# Sequence changes in a nanobody against Oncorhynchus NHE-RF2-like protein

The target is the Na(+)/H(+) exchange regulatory cofactor NHE-RF2-like protein of Oncorhynchus, possibly a single domain of it.

Target sequence: MATVELLPRLCHMVKGELGYGFNLHSDRTRRGQFIRSVDPGSPAQHADLRSRDRLVEVNGVNIEALRHSEVVAFIRGGGDETRLLVVDAETDELFKRLGVTPTSTHVKV

Starting nanobody (VHH): QVQLQESGGGLEQAGDSLRLSCAASGLTSNIVLMGWFRQAPGKEREFVAYILTSDGSIYYTNSVKGRFTISRDNAKNTVYLQMNSLKPEDTAVYYCARVPRRRRGGKREYEAYWGQGTQVTVSS

A model of the two together, with the target as the first chain:
Amino acid sequence: MATVELLPRLCHMVKGELGYGFNLHSDRTRRGQFIRSVDPGSPAQHADLRSRDRLVEVNGVNIEALRHSEVVAFIRGGGDETRLLVVDAETDELFKRLGVTPTSTHVKV
Amino acid sequence: QVQLQESGGGLEQAGDSLRLSCAASGLTSNIVLMGWFRQAPGKEREFVAYILTSDGSIYYTNSVKGRFTISRDNAKNTVYLQMNSLKPEDTAVYYCARVPRRRRGGKREYEAYWGQGTQVTVSS
Repeated sequence: MATVELLPRLCHMVKGELGYGFNLHSDRTRRGQFIRSVDPGSPAQHADLRSRDRLVEVNGVNIEALRHSEVVAFIRGGGDETRLLVVDAETDELFKRLGVTPTSTHVKV
Repeated sequence: QVQLQESGGGLEQAGDSLRLSCAASGLTSNIVLMGWFRQAPGKEREFVAYILTSDGSIYYTNSVKGRFTISRDNAKNTVYLQMNSLKPEDTAVYYCARVPRRRRGGKREYEAYWGQGTQVTVSS
């Protein structure tokens, strides 16, 4: 069974006593903000956030033009819950090939 | 070699319906996505609707949800877009696309095949 969904994913999580349970990372070799790690048993894991996901939107707002510190501040400013739109590497590549920006407007039928 | 041919575009009034068709020939067996995209003048191409072949899941962009329906006829190797309750903001060139997944040196690669496009114009 393929684990690649070829879709942007909307991960909704509510902060626990230990936070959301993920680390955000930016890298000189790749433009963007990426999930470095997801703590086992955390709200982030339960929301299906995954290592190496690239972050596209926070709470419906595209953050791709923001610096790392601005993205962190934006997530913290949303209170005790957050909705993260992410793409895995294969989905990221597919949308680049299509020339289409991923958005949170996908509706499963 | 995959060749895609769109048809069914035209000039319509707001509130009208229109059905687009995308027939394919020369299709490979590794298609993972079939869908419709559109591009209005001066804007970036955006997704409209697509089908994932793995499980048949269907996705729509929010602005067409409830008005547009994507479907396919496997016997005719054709994908359709039924567009109801058309609005002036639906004015665009509509492209169909199919995406095979290829493996190259152990990596998965995607290649998008596009039709030539069909113009849809909706006047108020």

The site spans the target's Glu5–Leu7 loop, a helix containing Glu90 to Leu98, and the following tail, with a strand at Thr105–Lys108. Numbering is sequential along each chain, not by an antibody scheme. All structures, and the effect of every change, are computed predictions rather than measurements.

## 1. Ala112Pro

Ala112 lies in the binder's CDR3, and its contacts are unknown because the starting design cannot be placed reliably. In a word, the predicted binding with Ala112Pro is better. Pro112 rests against target Arg97 and Leu98, and its ring may both restrain the loop and supply nonpolar surface. This variant becomes the running best.

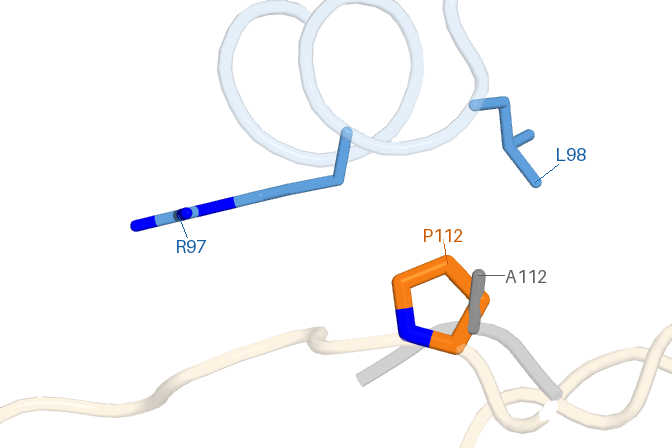
Ala112Pro beside target Arg97 and Leu98, with the old side chain gray, the new one orange and target residues blue. In every panel, a dashed line is a polar contact in that particular model; the text goes by what most predictions agree on, which may be fewer bonds.

## 2. Glu111Leu

Glu111 in CDR3 forms a salt bridge with target Arg97. Predicted affinity following Glu111Leu turns out about the same, and the running best stands. Leucine only grazes Arg97, so the bridge seems dispensable, although contact shifts elsewhere could mask its loss.

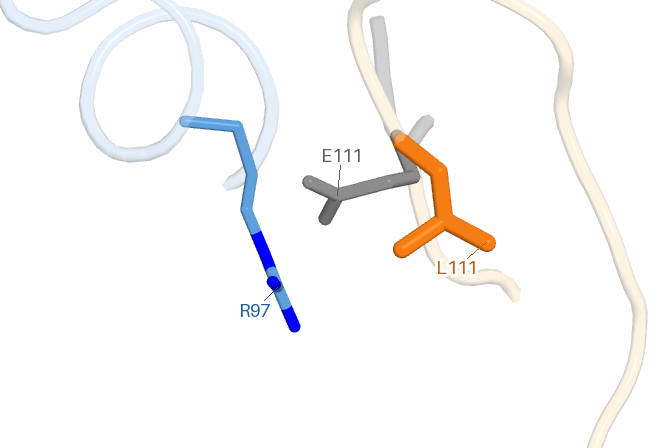
Glu111Leu beside target Arg97.

## 3. Glu109Pro/Pro112Ala

In CDR3, Glu109 brushes target Glu93, while Pro112 lies against target Arg97 and Leu98. Expected affinity after Glu109Pro/Pro112Ala: reduced. No reliable binding mode remains, and the pair is dropped. Undoing the earlier gain at 112 could suffice to explain this, so the effect of Pro109 is unresolved.

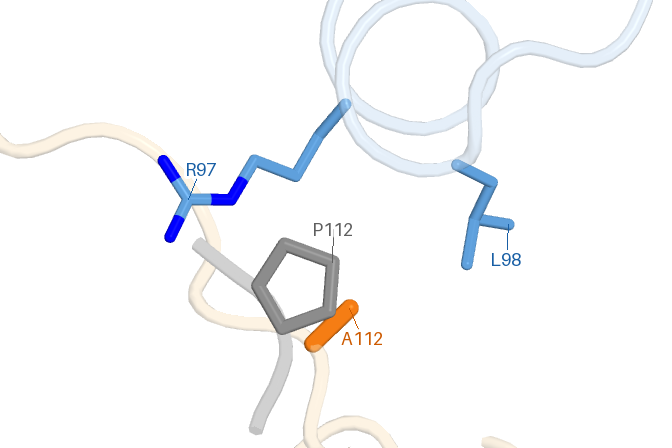
Pro112Ala beside target Arg97 and Leu98.

## 4. Arg101Ala/Tyr110Ser

Arg101 in CDR3 just reaches target Val4. Binder Tyr110 contacts target Leu6, Glu90 and Leu94 and hydrogen-bonds to Glu90. The prediction for Arg101Ala/Tyr110Ser is, in short, worse. The binder loses its defined placement, and neither change is kept. Removing the aromatic ring is a plausible cause, but the arginine may matter too.

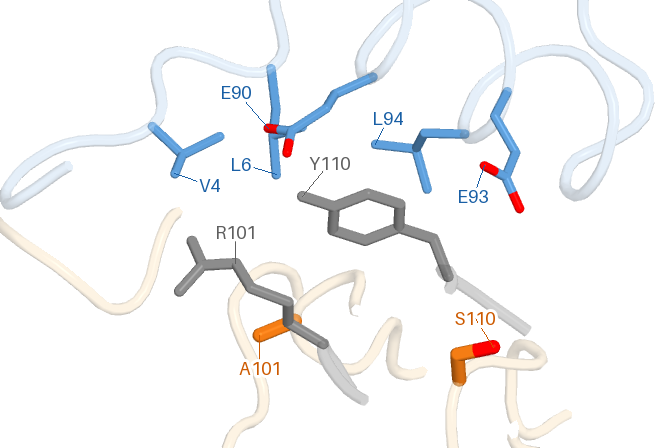
Arg101Ala/Tyr110Ser laid onto the earlier pose, near target Val4, Leu6, Glu90 and Leu94.

## 5. Tyr110Pro

Binder Tyr110, which spans target Leu6, Glu90 and Leu94, now changes alone. Modelled affinity following Tyr110Pro comes out lower, with no dependable pose, and the change is discarded. Proline probably cannot fill the aromatic ring's space and may distort the loop.

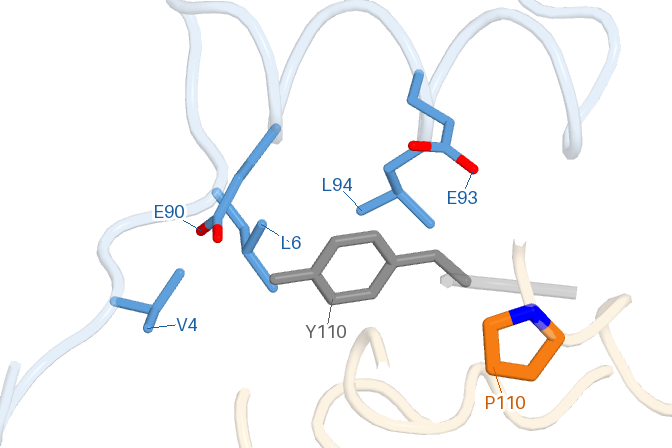
Tyr110Pro laid onto the earlier pose, near target Leu6, Glu90 and Leu94.

## 6. Tyr110Phe

Tyr110Phe removes the hydroxyl from the same residue, a hydrogen-bond partner of target Glu90. Predicted affinity after the change: improved, giving a new running best. The pose shifts, and Phe110 contacts target Leu6, Glu90, Glu93, Leu94 and Arg97, with a backbone hydrogen bond to Arg97. Binder Arg101 gains a salt bridge to target Glu90, while binder Asp55 loses one to target Lys108. The ring appears to be what matters, and it may seat better without the hydroxyl.

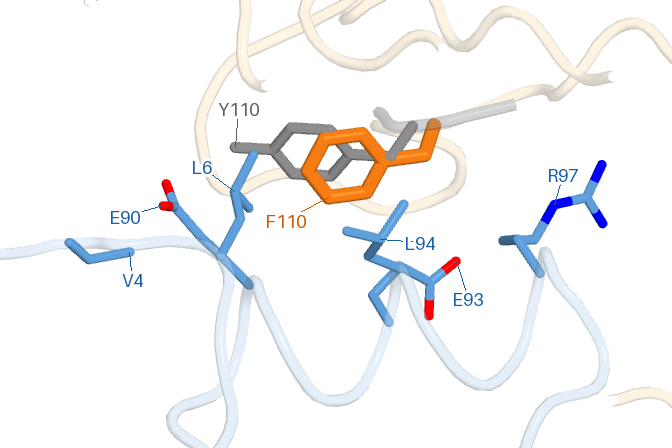
Tyr110Phe among target Leu6, Glu90, Glu93, Leu94 and Arg97.

## 7. Glu109Lys/Pro112Trp

Binder Glu109 now sits near the like-charged target Glu90, and Pro112 still meets target Arg97 and Leu98. Put briefly, predicted binding with Glu109Lys/Pro112Trp is far worse. The variant has no credible pose and is set aside. Lysine should relieve the repulsion, so suspicion falls on the bulky tryptophan, although the two effects are not separated.

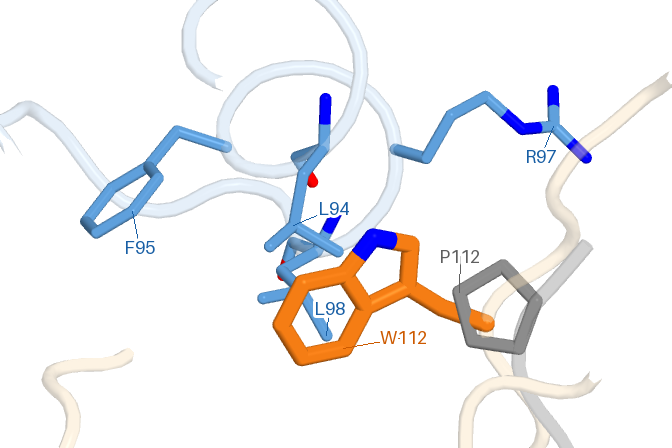
Pro112Trp laid onto the earlier pose, near target Leu94, Phe95, Arg97 and Leu98.

## 8. Tyr50Ile/Glu109Asp

Tyr50 in CDR2 hydrogen-bonds to the backbone of target Leu6 and leans on Leu7, while binder Glu109 neighbors target Glu90. Computed affinity following Tyr50Ile/Glu109Asp is essentially unchanged, and neither change is retained. Asp109 preserves the like-charge pairing. Ile50 hardly reaches target Leu7, but binder Leu52 picks up that contact, perhaps compensating.

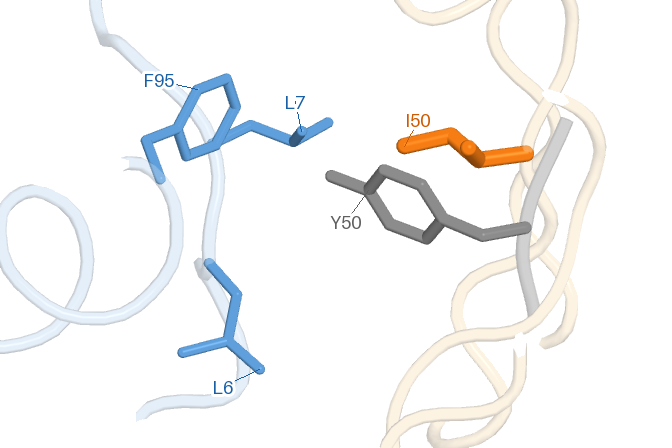
Tyr50Ile near target Leu6, Leu7 and Phe95.

## 9. Arg108Phe

Arg108 in CDR3 lies close to another positive charge, target Arg97. Expected affinity after Arg108Phe: reduced, so the running best stands. Phe108 lies against target Glu90, and binder Tyr50 loses its hydrogen bond to target Leu6. A large nonpolar ring may be a poor partner for the carboxylate, outweighing any relief from repulsion.

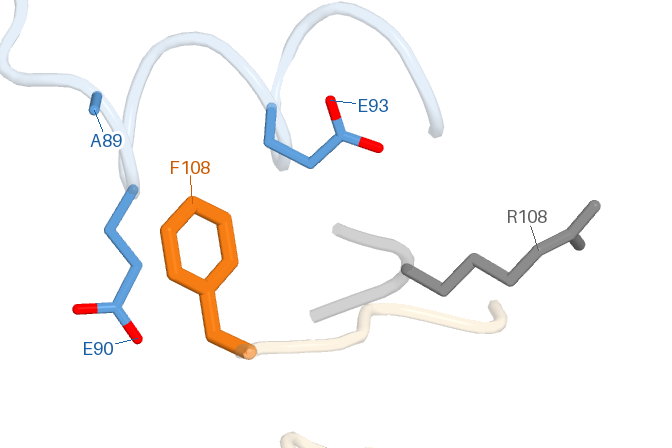
Arg108Phe near target Ala89, Glu90 and Glu93, with the old binder laid onto the new pose.

## 10. Leu52Ile/Tyr59Ala

In CDR2, Leu52 contacts target Val4 and Leu6, and Tyr59 contacts target Leu7 and Lys108. The one-word prediction for Leu52Ile/Tyr59Ala is better, and both changes carry forward. Ile52 stays on target Leu6, while Ala59 skims target Leu7, Thr105 and His106. Binder Ile58 gains a backbone-to-backbone hydrogen bond with target Lys108. A smaller residue at 59 may let the target strand approach, but neither change can be credited alone.

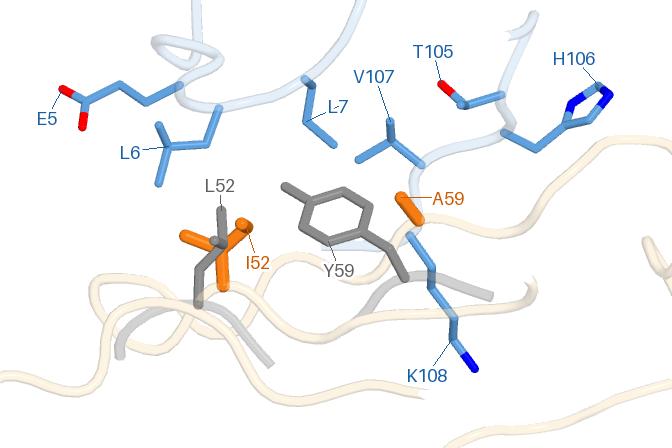
Leu52Ile/Tyr59Ala beside target Glu5–Leu7 and Thr105–Lys108.

## 11. Tyr50Val

Binder Tyr50 now touches target Leu7 and Phe95 and bonds to the Leu6 backbone. Predicted affinity following Tyr50Val turns out much the same, so the change is not adopted. Val50 makes only slight contact with target Leu7. Binder Ile58 loses its backbone bond, while binder Ser57 gains contact with target Lys108. Such gains and losses may roughly cancel.

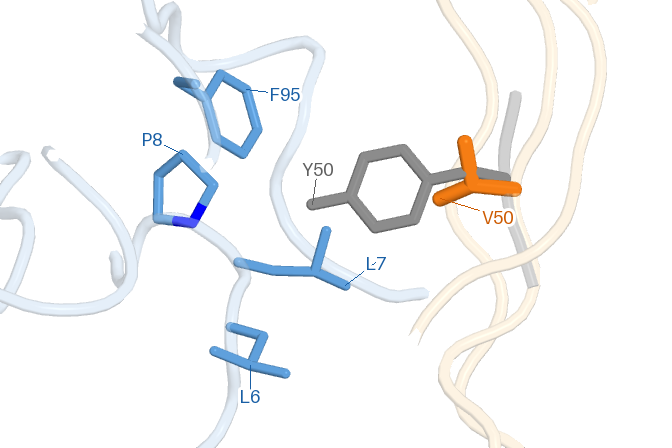
Tyr50Val near target Leu6, Leu7, Pro8 and Phe95.

## 12. Arg108Ser

In the running best, binder Arg108 has no persistent target contact. Modelled affinity after Arg108Ser: improved, and the change is kept. The pose shifts, with Ser108 touching and hydrogen-bonding to target Glu90. A small hydrogen-bond donor probably suits this carboxylate better than phenylalanine or a long, mobile arginine.

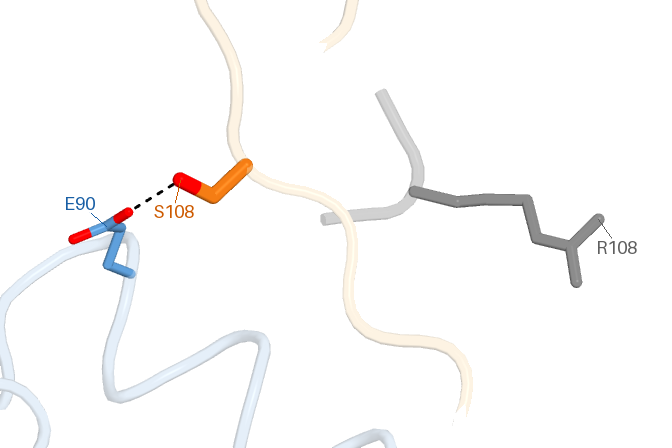
Arg108Ser beside target Glu90, with the old binder laid onto the new pose.

## 13. Tyr50Gly

In the shifted pose, binder Tyr50 contacts target Leu7 and His106 and hydrogen-bonds to the latter. Summed up in a word, predicted binding with Tyr50Gly is better, making this the running best. Gly50 has no lasting contact of its own. Elsewhere, binder Glu44 hydrogen-bonds to target Thr101, binder Arg45 meets target Val100, and binder Ile58 regains its backbone bond with target Lys108, though some other packing is lost.

Removing the side chain may let the target's tail settle against the framework. Isoleucine and valine, neutral in earlier backgrounds, perhaps leave too much bulk for the same benefit.

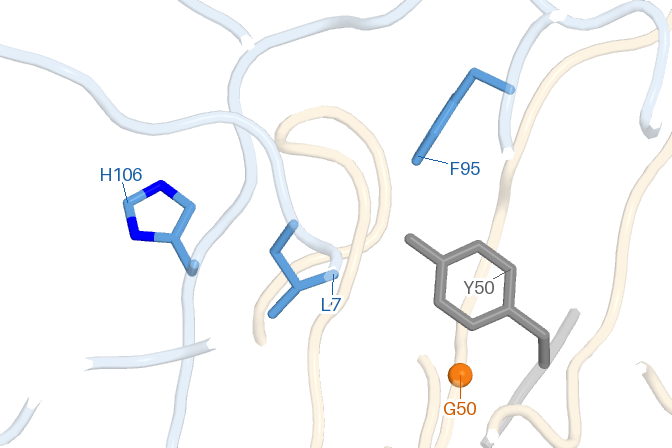
Tyr50Gly near target Leu7, Phe95 and His106.

## 14. Ser54Ala

Ser54 in CDR2 hydrogen-bonds to target Glu5. Computed affinity following Ser54Ala stays about level, and serine is retained. Ala54 makes no consistent contact, suggesting that the bond contributes little.

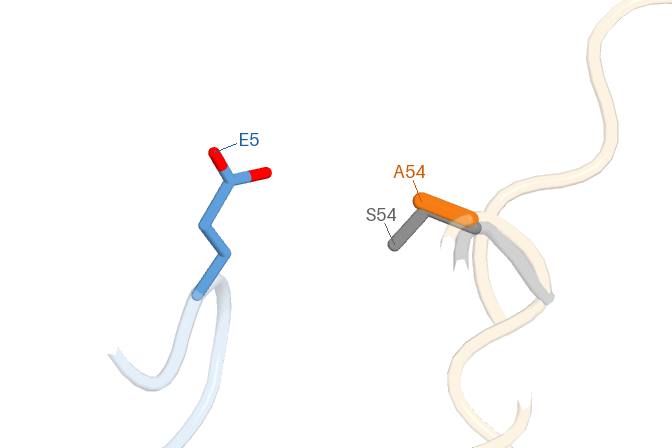
Ser54Ala beside target Glu5.

## 15. Pro112Val

Binder Pro112 rests on target Arg97 and Leu98. Predicted affinity after Pro112Val: greatly reduced, so proline stays. Val112 touches the same two residues, so the local contacts do not explain the drop. Binder Glu44, Arg45 and Phe47 lose contacts with the target's tail, suggesting that proline's backbone constraint helps orient the wider interface.

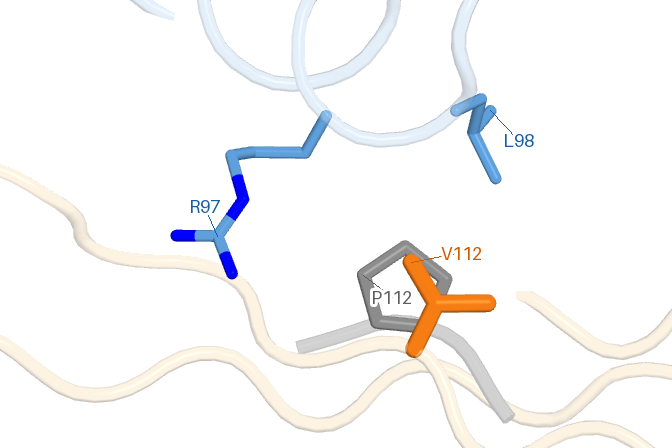
Pro112Val beside target Arg97 and Leu98.

## 16. Ser54Arg

Binder Ser54, hydrogen-bonded to target Glu5, is replaced with a charged residue. In a word, the predicted effect of Ser54Arg is neutral, and the running best stands. Arg54 forms a salt bridge with Glu5, whose benefit may be offset by the cost of desolvating and ordering a long side chain.

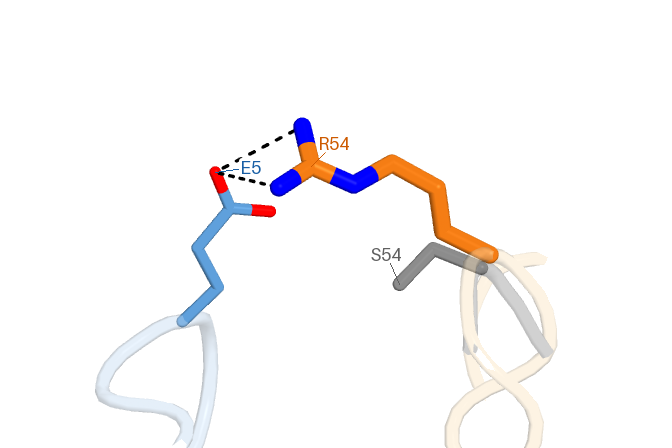
Ser54Arg beside target Glu5.

## The best design and what the target favors

The best design is variant 13, which carries Tyr50Gly/Leu52Ile/Tyr59Ala/Arg108Ser/Tyr110Phe/Ala112Pro. It is predicted to bind far better than the start, through a confidently modelled interface.

Final sequence: QVQLQESGGGLEQAGDSLRLSCAASGLTSNIVLMGWFRQAPGKEREFVAGIITSDGSIAYTNSVKGRFTISRDNAKNTVYLQMNSLKPEDTAVYYCARVPRRRRGGKSEFEPYWGQGTQVTVSS

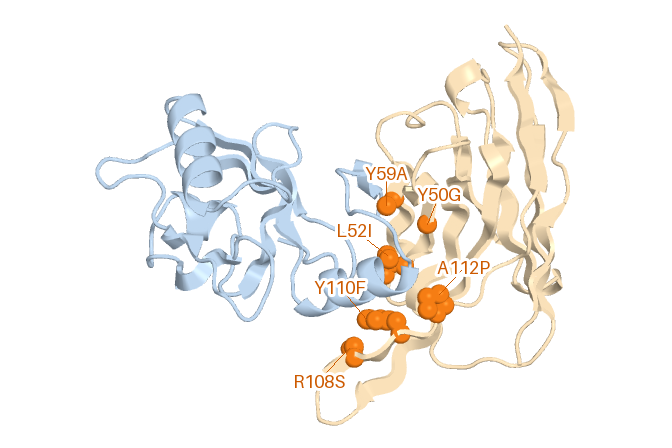
The final complex, with the target pale blue, the binder pale orange and side chains that differ from the start as orange spheres.

The predictions favor a CDR3 anchored on the target helix. Phenylalanine at 110 spans target Leu6 and Leu94, and proline at 112 lies against target Arg97 and Leu98. A small polar serine at 108 engages target Glu90, which also forms salt bridges with binder Arg101 and Arg103.

Along the target's tail, they favor little bulk in CDR2, with glycine at 50 and, tested only as a pair, isoleucine at 52 and alanine at 59. Binder Ile58 and Tyr60 then pair through their backbones with target Lys108 and His106. Framework residues Phe37, Arg45, Phe47 and Trp114 together cover target Leu98, Val100 and Thr105.

The predictions argue against replacing Pro112, removing the aromatic ring at 110, or putting phenylalanine at 108. Salt bridges from binder positions 54 and 111 make little apparent difference.